# Designing an antibody Fv against a bacterial Activator of Hsp90 ATPase homologue 1/2-like C-terminal domain-containing protein

Target: MQNSIEIHALVASDTKKVWDYYTNPIHITKWNFADPSWHCPSAKVNLTKGGTYLARMEAKDGSFGFDFEAIFDEIKEFQFFSYTMTDQRKVTVTFLDNQSNTEVIVKFEPENENPIEMQKDGWQSILNNFKQYVETHS

Starting Fv, numbered sequentially along each chain: VH: QVQLQESGPGLVKPSETLSLTCTVSGYINSNKLSWNWIRQPFGKGLEWMGYILHDGKTYFNPSLKNRVTISRDTSKNQFSLKLSSVTAADTAVYYCARGYVRGGFQYWGQGTTVTVSS VL: DIQMTQSPSSLSASVGDRVTITCRASQDIGKYVNWYQQKPGKAPKLLIYYAKYLQSGVPSRFSGSGSGTDYTFTISSLQPEDIATYFCQQSLRPPLTFGGGTKLEIK

Predicted complex (target, then binder):
Amino acid sequence: MQNSIEIHALVASDTKKVWDYYTNPIHITKWNFADPSWHCPSAKVNLTKGGTYLARMEAKDGSFGFDFEAIFDEIKEFQFFSYTMTDQRKVTVTFLDNQSNTEVIVKFEPENENPIEMQKDGWQSILNNFKQYVETHS
Amino acid sequence: QVQLQESGPGLVKPSETLSLTCTVSGYINSNKLSWNWIRQPFGKGLEWMGYILHDGKTYFNPSLKNRVTISRDTSKNQFSLKLSSVTAADTAVYYCARGYVRGGFQYWGQGTTVTVSS
Amino acid sequence: DIQMTQSPSSLSASVGDRVTITCRASQDIGKYVNWYQQKPGKAPKLLIYYAKYLQSGVPSRFSGSGSGTDYTFTISSLQPEDIATYFCQQSLRPPLTFGGGTKLEIK
């Protein structure tokens, strides 16, 4: 991964729960949005090499929407996975076990049309929402 | 490098249909894009007419009272505007524009003037 | 529909002045506001995206800020080439709407 942006969250939970909540469609629909004007009404994950990651992203008022779609490249359960988005940009998600916490590190290749800071802020906002979701749900 | 260019007749008779095409070159394959038509009467403000999304979903400005159709031909990298039942009030510069969903319009055509006159 | 009320409608300032243009949305738009510069005979040019992010190639003298319903666009030190009409635009939901514009002139 040559040109990547890195974002982080320290999640106050064990790595198995963090992994499940990140990869499980039931949970993905609850956290996978940057702000409350969006929601993720559906997700589908086939968590295997060559499998599909699909999440539907919509404005809550139904005015805008798109599919986030990717193919998994590599998976090491509870440690990391990588996937390639439809525009060929790569993402790696790493889960570091830190005793009672898990550090989640996301590295993604930016697209060239939007400012780097805006892309970083957007991806970090989603990851922060994930952290909050995991920490407030059993 | 993304470029947009409007094409179509510059003169349209009242009550007929205005038809414009926007040709897009460069990278265009993202499902987060919106393909927009905006118009500007001479010396006046900008009016968004509508867009088409990657999945073909459209939204049209209600102020245009169902006179607008926007369609897309992905095989030709084009999207089109039809505005029915035109009057002199539809005389304007017409722009096509591309943006990200809930983003700004990053790329614009240079605009084409359409005059509605007998 | 979300209305964008832009003020002032025209503005005259000297080179080097700080220029501020405001937009008020009829409802909370969650920073989904963009700012454009339009020179005569040209298409609008996107300057500011999502209230505060500069588009590539836009000089740092341009900035944006705000939240909720109230947004501002600032030129920190006006240059002669900044003569244009400026528009705000909400992108939260259709119909996408523009402010009425601010015609900026140099004294």

All structures and binding outcomes here are computed predictions, untested by experiment.

## The target's S37 and W38 loop

Q: In trial 1, heavy R102 in CDR-H3 hydrogen-bonds to target S37, including its backbone, and packs against W38, A59 and F64. Does R102->K compromise predicted binding?

A: Yes, it does. Lysine keeps the packing and one S37 bond but loses the backbone bond, perhaps because its amine reaches fewer partners than arginine's broad tip.

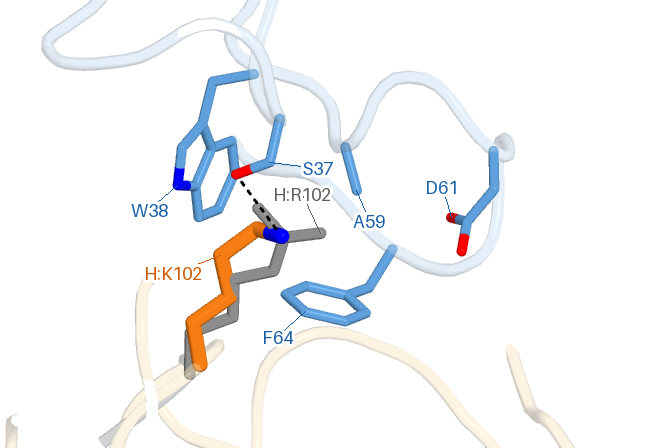
Heavy R102->K near target S37, W38 and F64, with the old side chain gray, the new one orange and target residues blue. These views use one predicted model apiece and draw its polar contacts as dashes; the text goes by what most predictions agree on, which may be fewer bonds.

Q: Trial 2 replaces the same arginine. Does heavy R102->H compromise recognition of the target?

A: Yes, predicted recognition suffers badly. The model cannot place the complex confidently, so any explanation is tentative, but histidine is shorter and mostly uncharged.

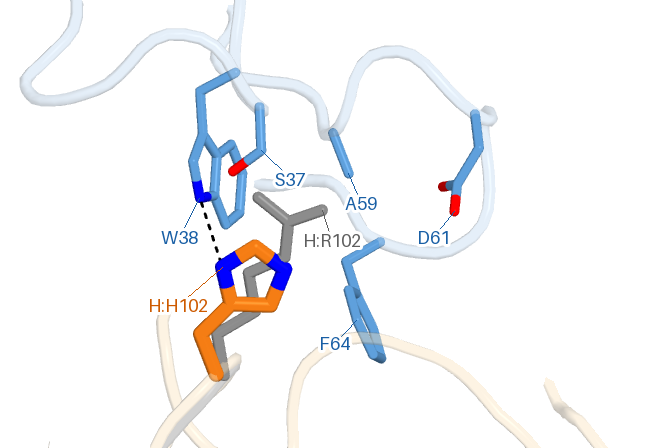
Heavy R102->H near target S37, W38 and F64.

Q: Trial 3 combines heavy L53->G/R102->P with light L92->I. Heavy L53 in CDR-H2 packs against target F64, R102 holds S37 and W38, and light L92 in CDR-L3 grazes S37, S63 and F64. Does predicted binding get worse or better?

A: Much worse. Glycine and proline make no lasting contact, isoleucine only grazes the target, and light Y32 loses its bonds to target D35 and W38. Removing two contacting side chains probably hurts, though neither can be blamed alone.

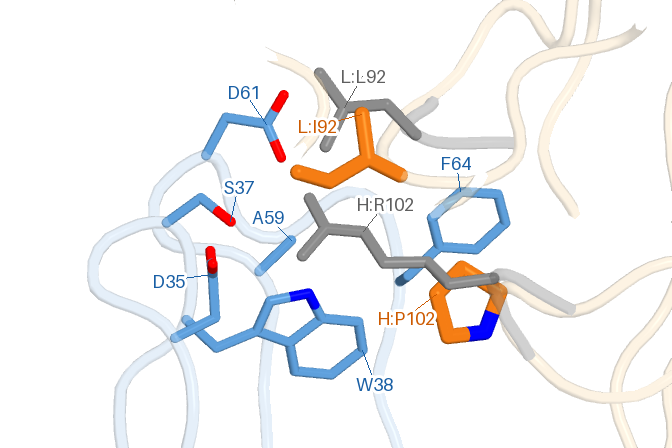
Heavy R102->P and light L92->I near target D35, S37, W38 and F64.

## The heavy loops, target F64 and E113

Q: Trial 4 is heavy L53->R/Y100->F/Y107->Q. L53 rests on target F64, while in CDR-H3, Y100 bonds to target E113 and packs against it and N114, and Y107 brushes E113. Would you expect this to help engagement?

A: No, it should hinder it. Arginine keeps F64 and adds a bond to the target's S63 backbone, while glutamine makes no stable contact. Phenylalanine still packs but lacks the hydroxyl that bonded to E113, one possible cause among the three mutations.

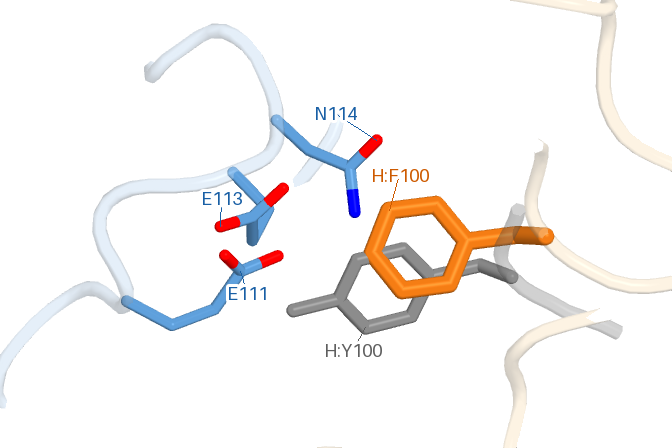
Heavy Y100->F near target E111, E113 and N114.

Q: In trial 5, heavy Y59 in CDR-H2 bonds to the backbone of target G62 and packs against S63. Does Y59->H compromise binding?

A: No, predicted binding is about the same, and the starting design remains the incumbent. Histidine still packs against S63 and bonds to its backbone, while heavy Y51 loses its own bond there. The polar ring seems to trade contacts without net benefit.

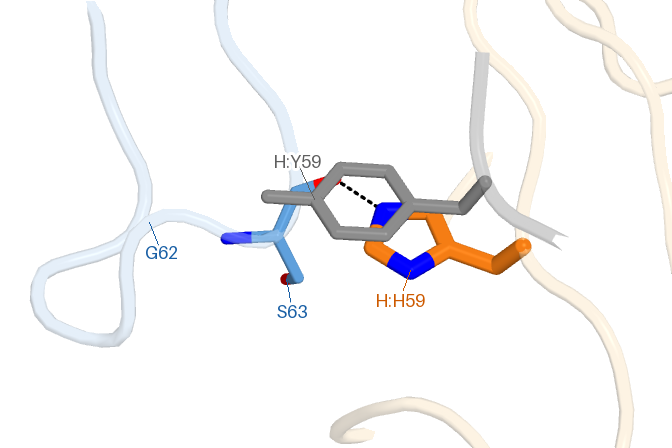
Heavy Y59->H near target G62 and S63.

Q: Trial 6 is heavy Y59->H/V101->L/R102->K. Y59 touches target G62 and S63, V101 in CDR-H3 packs against W38 and F64, and R102 contacts S37, W38, A59 and F64. Is recognition compromised?

A: No, predicted recognition improves, and this becomes the incumbent. H59 packs against target S63, K102 against W38 and L101 against F66, while heavy Y100 gains packing and a hydrogen bond with target E111.

Alone, Y59->H is neutral and R102->K unfavorable. That points to leucine, whose longer hydrophobic side chain suits an aromatic partner, but it is never tested alone and may depend on the other two.

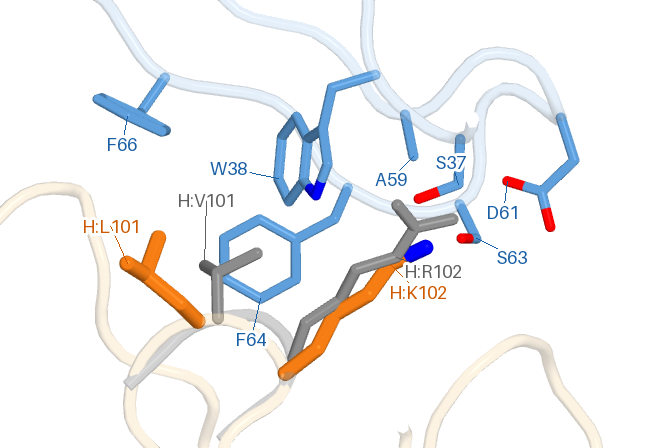
Heavy V101->L/R102->K near target S37, W38, F64 and F66.

Q: In trial 7, heavy R98 in CDR-H3 forms a salt bridge with target E113. Does predicted binding get worse or better with R98->F?

A: Worse, most likely. Phenylalanine makes no lasting contact, presumably because an uncharged ring offers little to a carboxylate.

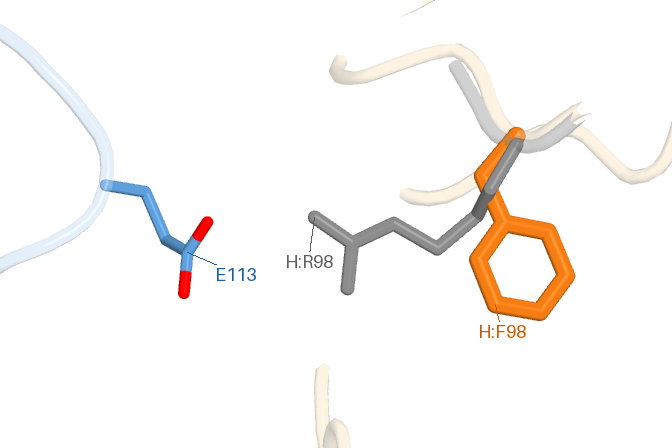
Heavy R98->F near target E113.

## The light loops and the target's helix

Q: Trial 8 combines heavy Y100->N with light Y50->F/P94->D. Y100 bonds to target E111 and packs against E111, E113 and N114. Y50 in CDR-L2 rests on target M118, and P94 in CDR-L3 on S63. Would you expect this to help?

A: No, engagement should weaken. Aspartate still packs against S63, but phenylalanine only brushes M118, and asparagine loses E111 and hardly reaches E113 or N114. Losing the large ring at heavy 100 plausibly matters, though the mutations are not separated.

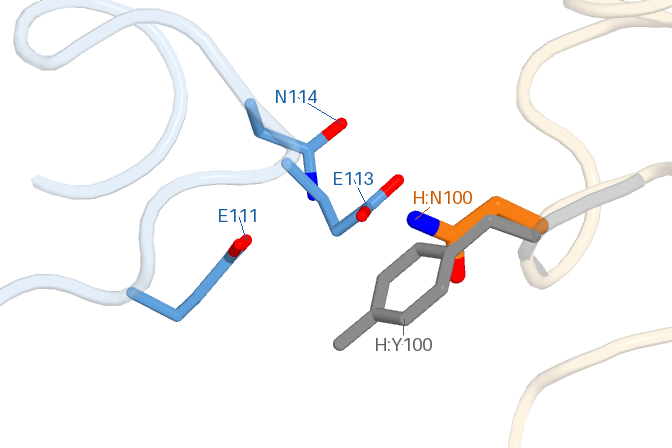
Heavy Y100->N near target E111, E113 and N114.

Q: In trial 9, light V33 in CDR-L1 has no stable target contact. Does V33->L compromise binding?

A: No, predicted binding is intact, and the incumbent stays. Leucine does not engage the target either, which probably explains the tie.

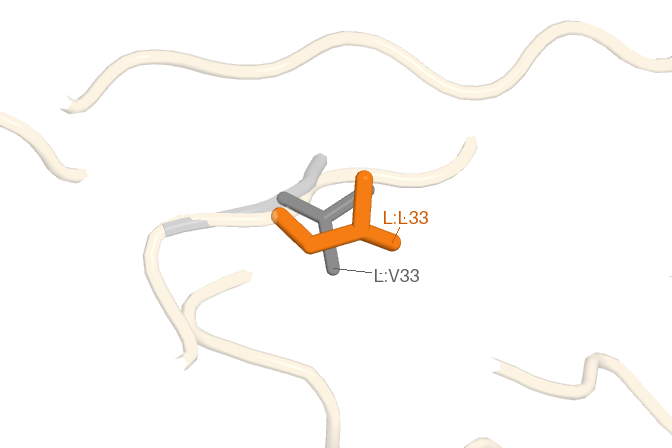
Light V33->L, with no target residue close enough to draw.

Q: In trial 10, light Y53 in CDR-L2 lies against helical target residues E117, M118 and D121 and hydrogen-bonds to D121. Does Y53->Q compromise recognition?

A: Yes, severely in the model. Glutamine keeps only M118, and light Y32 loses its packing on target D35 and its bond to W38. A flexible amide apparently cannot replace a broad ring with a hydroxyl tip.

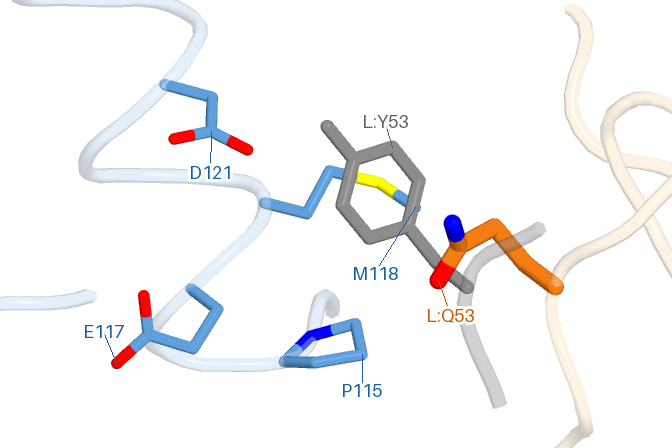
Light Y53->Q near target P115, E117, M118 and D121.

## Around CDR-H3 and the target's N112 to D121 stretch

Q: In trial 11, heavy F105 in CDR-H3 makes no lasting target contact. Does predicted binding get worse or better with F105->L?

A: Most likely neither, so the incumbent stands. Leucine also stays clear of the target and may be hydrophobic enough to fill the same role within the Fv.

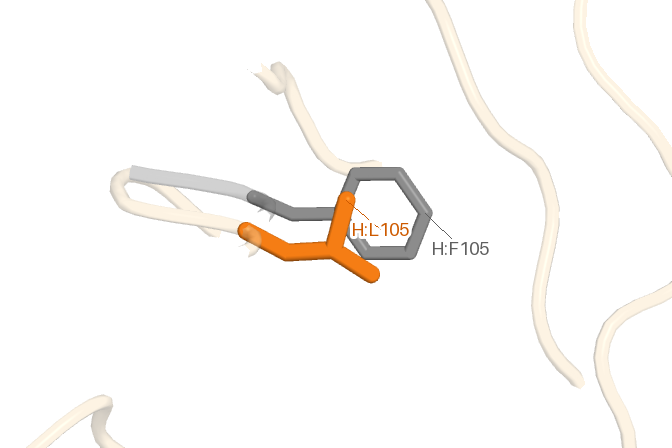
Heavy F105->L, with no target residue close enough to draw.

Q: In trial 12, heavy S34 in CDR-H1 just brushes target F64. Would you expect S34->G to help?

A: No, it should hinder engagement greatly. Glycine makes no stable contact, and heavy Y100 loses target E111 and N114, although some contacts appear elsewhere. Serine's faint touch cannot explain so large a drop; it may instead support the neighboring loops.

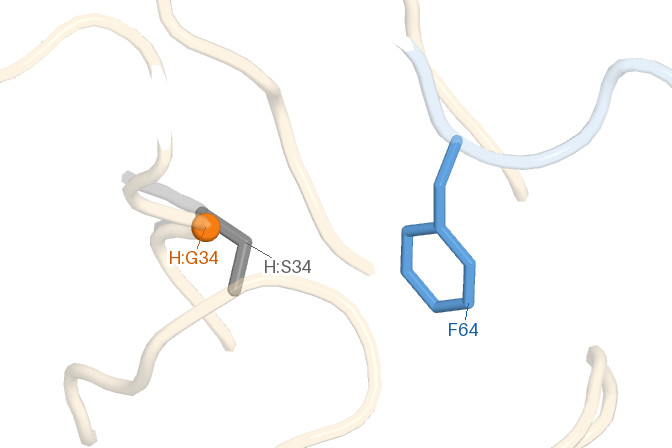
Heavy S34->G near target F64.

Q: In trial 13, heavy Q106 in the incumbent's CDR-H3 only grazes target E113. Does Q106->K compromise binding?

A: No, it strengthens predicted binding and gives a new incumbent. Lysine bonds to the backbone of target N112 and E113, and light Y53 gains packing on target P115. A long, positive side chain probably suits the carbonyls of this acidic loop.

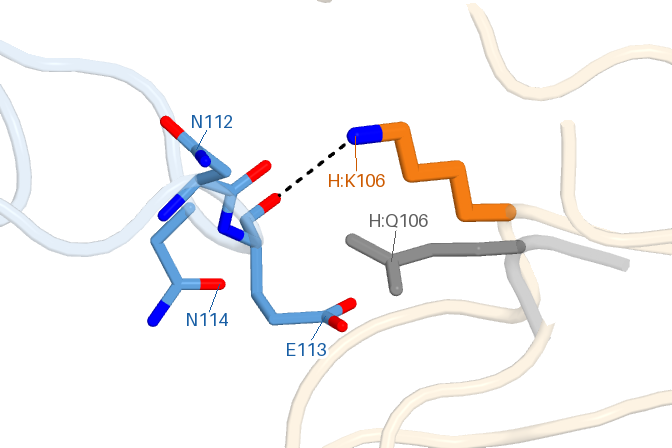
Heavy Q106->K near target N112, E113 and N114.

Q: In trial 14, light Y53 covers target P115, E117, M118 and D121 and bonds to D121. Does Y53->K compromise recognition?

A: Yes, predicted recognition falls sharply. Lysine makes no lasting contact despite the nearby acids, and light Y32 again loses its hold on target D35 and W38. As with glutamine, a new salt bridge between heavy D55 and target R56 does not compensate. Both results suggest that this site needs the ring's shape.

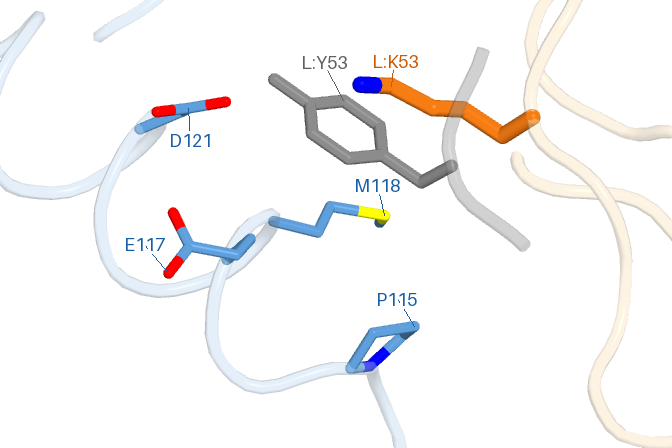
Light Y53->K near target P115, E117, M118 and D121.

## What this target wants

The best design carries heavy Y59->H/V101->L/R102->K/Q106->K. It has a confidently modelled interface and is predicted to bind far better than the start.

Final sequence: VH: QVQLQESGPGLVKPSETLSLTCTVSGYINSNKLSWNWIRQPFGKGLEWMGYILHDGKTHFNPSLKNRVTISRDTSKNQFSLKLSSVTAADTAVYYCARGYLKGGFKYWGQGTTVTVSS VL: DIQMTQSPSSLSASVGDRVTITCRASQDIGKYVNWYQQKPGKAPKLLIYYAKYLQSGVPSRFSGSGSGTDYTFTISSLQPEDIATYFCQQSLRPPLTFGGGTKLEIK

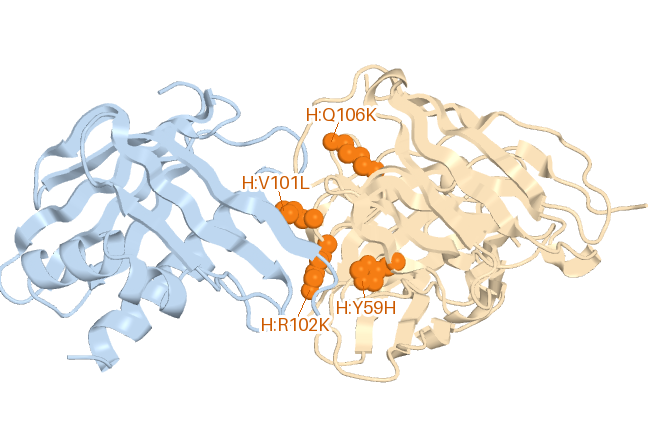
The final complex, with the target pale blue, the binder pale orange and the mutated side chains as orange spheres.

The predictions favor tyrosine at light 53 against the target's helix, with light Y49 and Y50 also covering M118. At the acidic loop from target E111 to N114, they favor arginine at heavy 98, lysine at heavy 106 and tyrosine at heavy 100, although replacements for that tyrosine are tested only in combination.

In the best model, leucines at heavy 53 and 101 cover target F64 and F66, while light Y32 and heavy K102 hold the loop around target S37 and W38. Heavy 102 appears to need a long, positive side chain: arginine in the starting context, or lysine alongside heavy H59 and L101.

The predictions argue against glutamine or lysine at light 53, histidine at heavy 102, phenylalanine at heavy 98 and glycine at heavy 34. Conservative swaps at light 33 and heavy 105, away from the target, are tolerated but bring no predicted gain.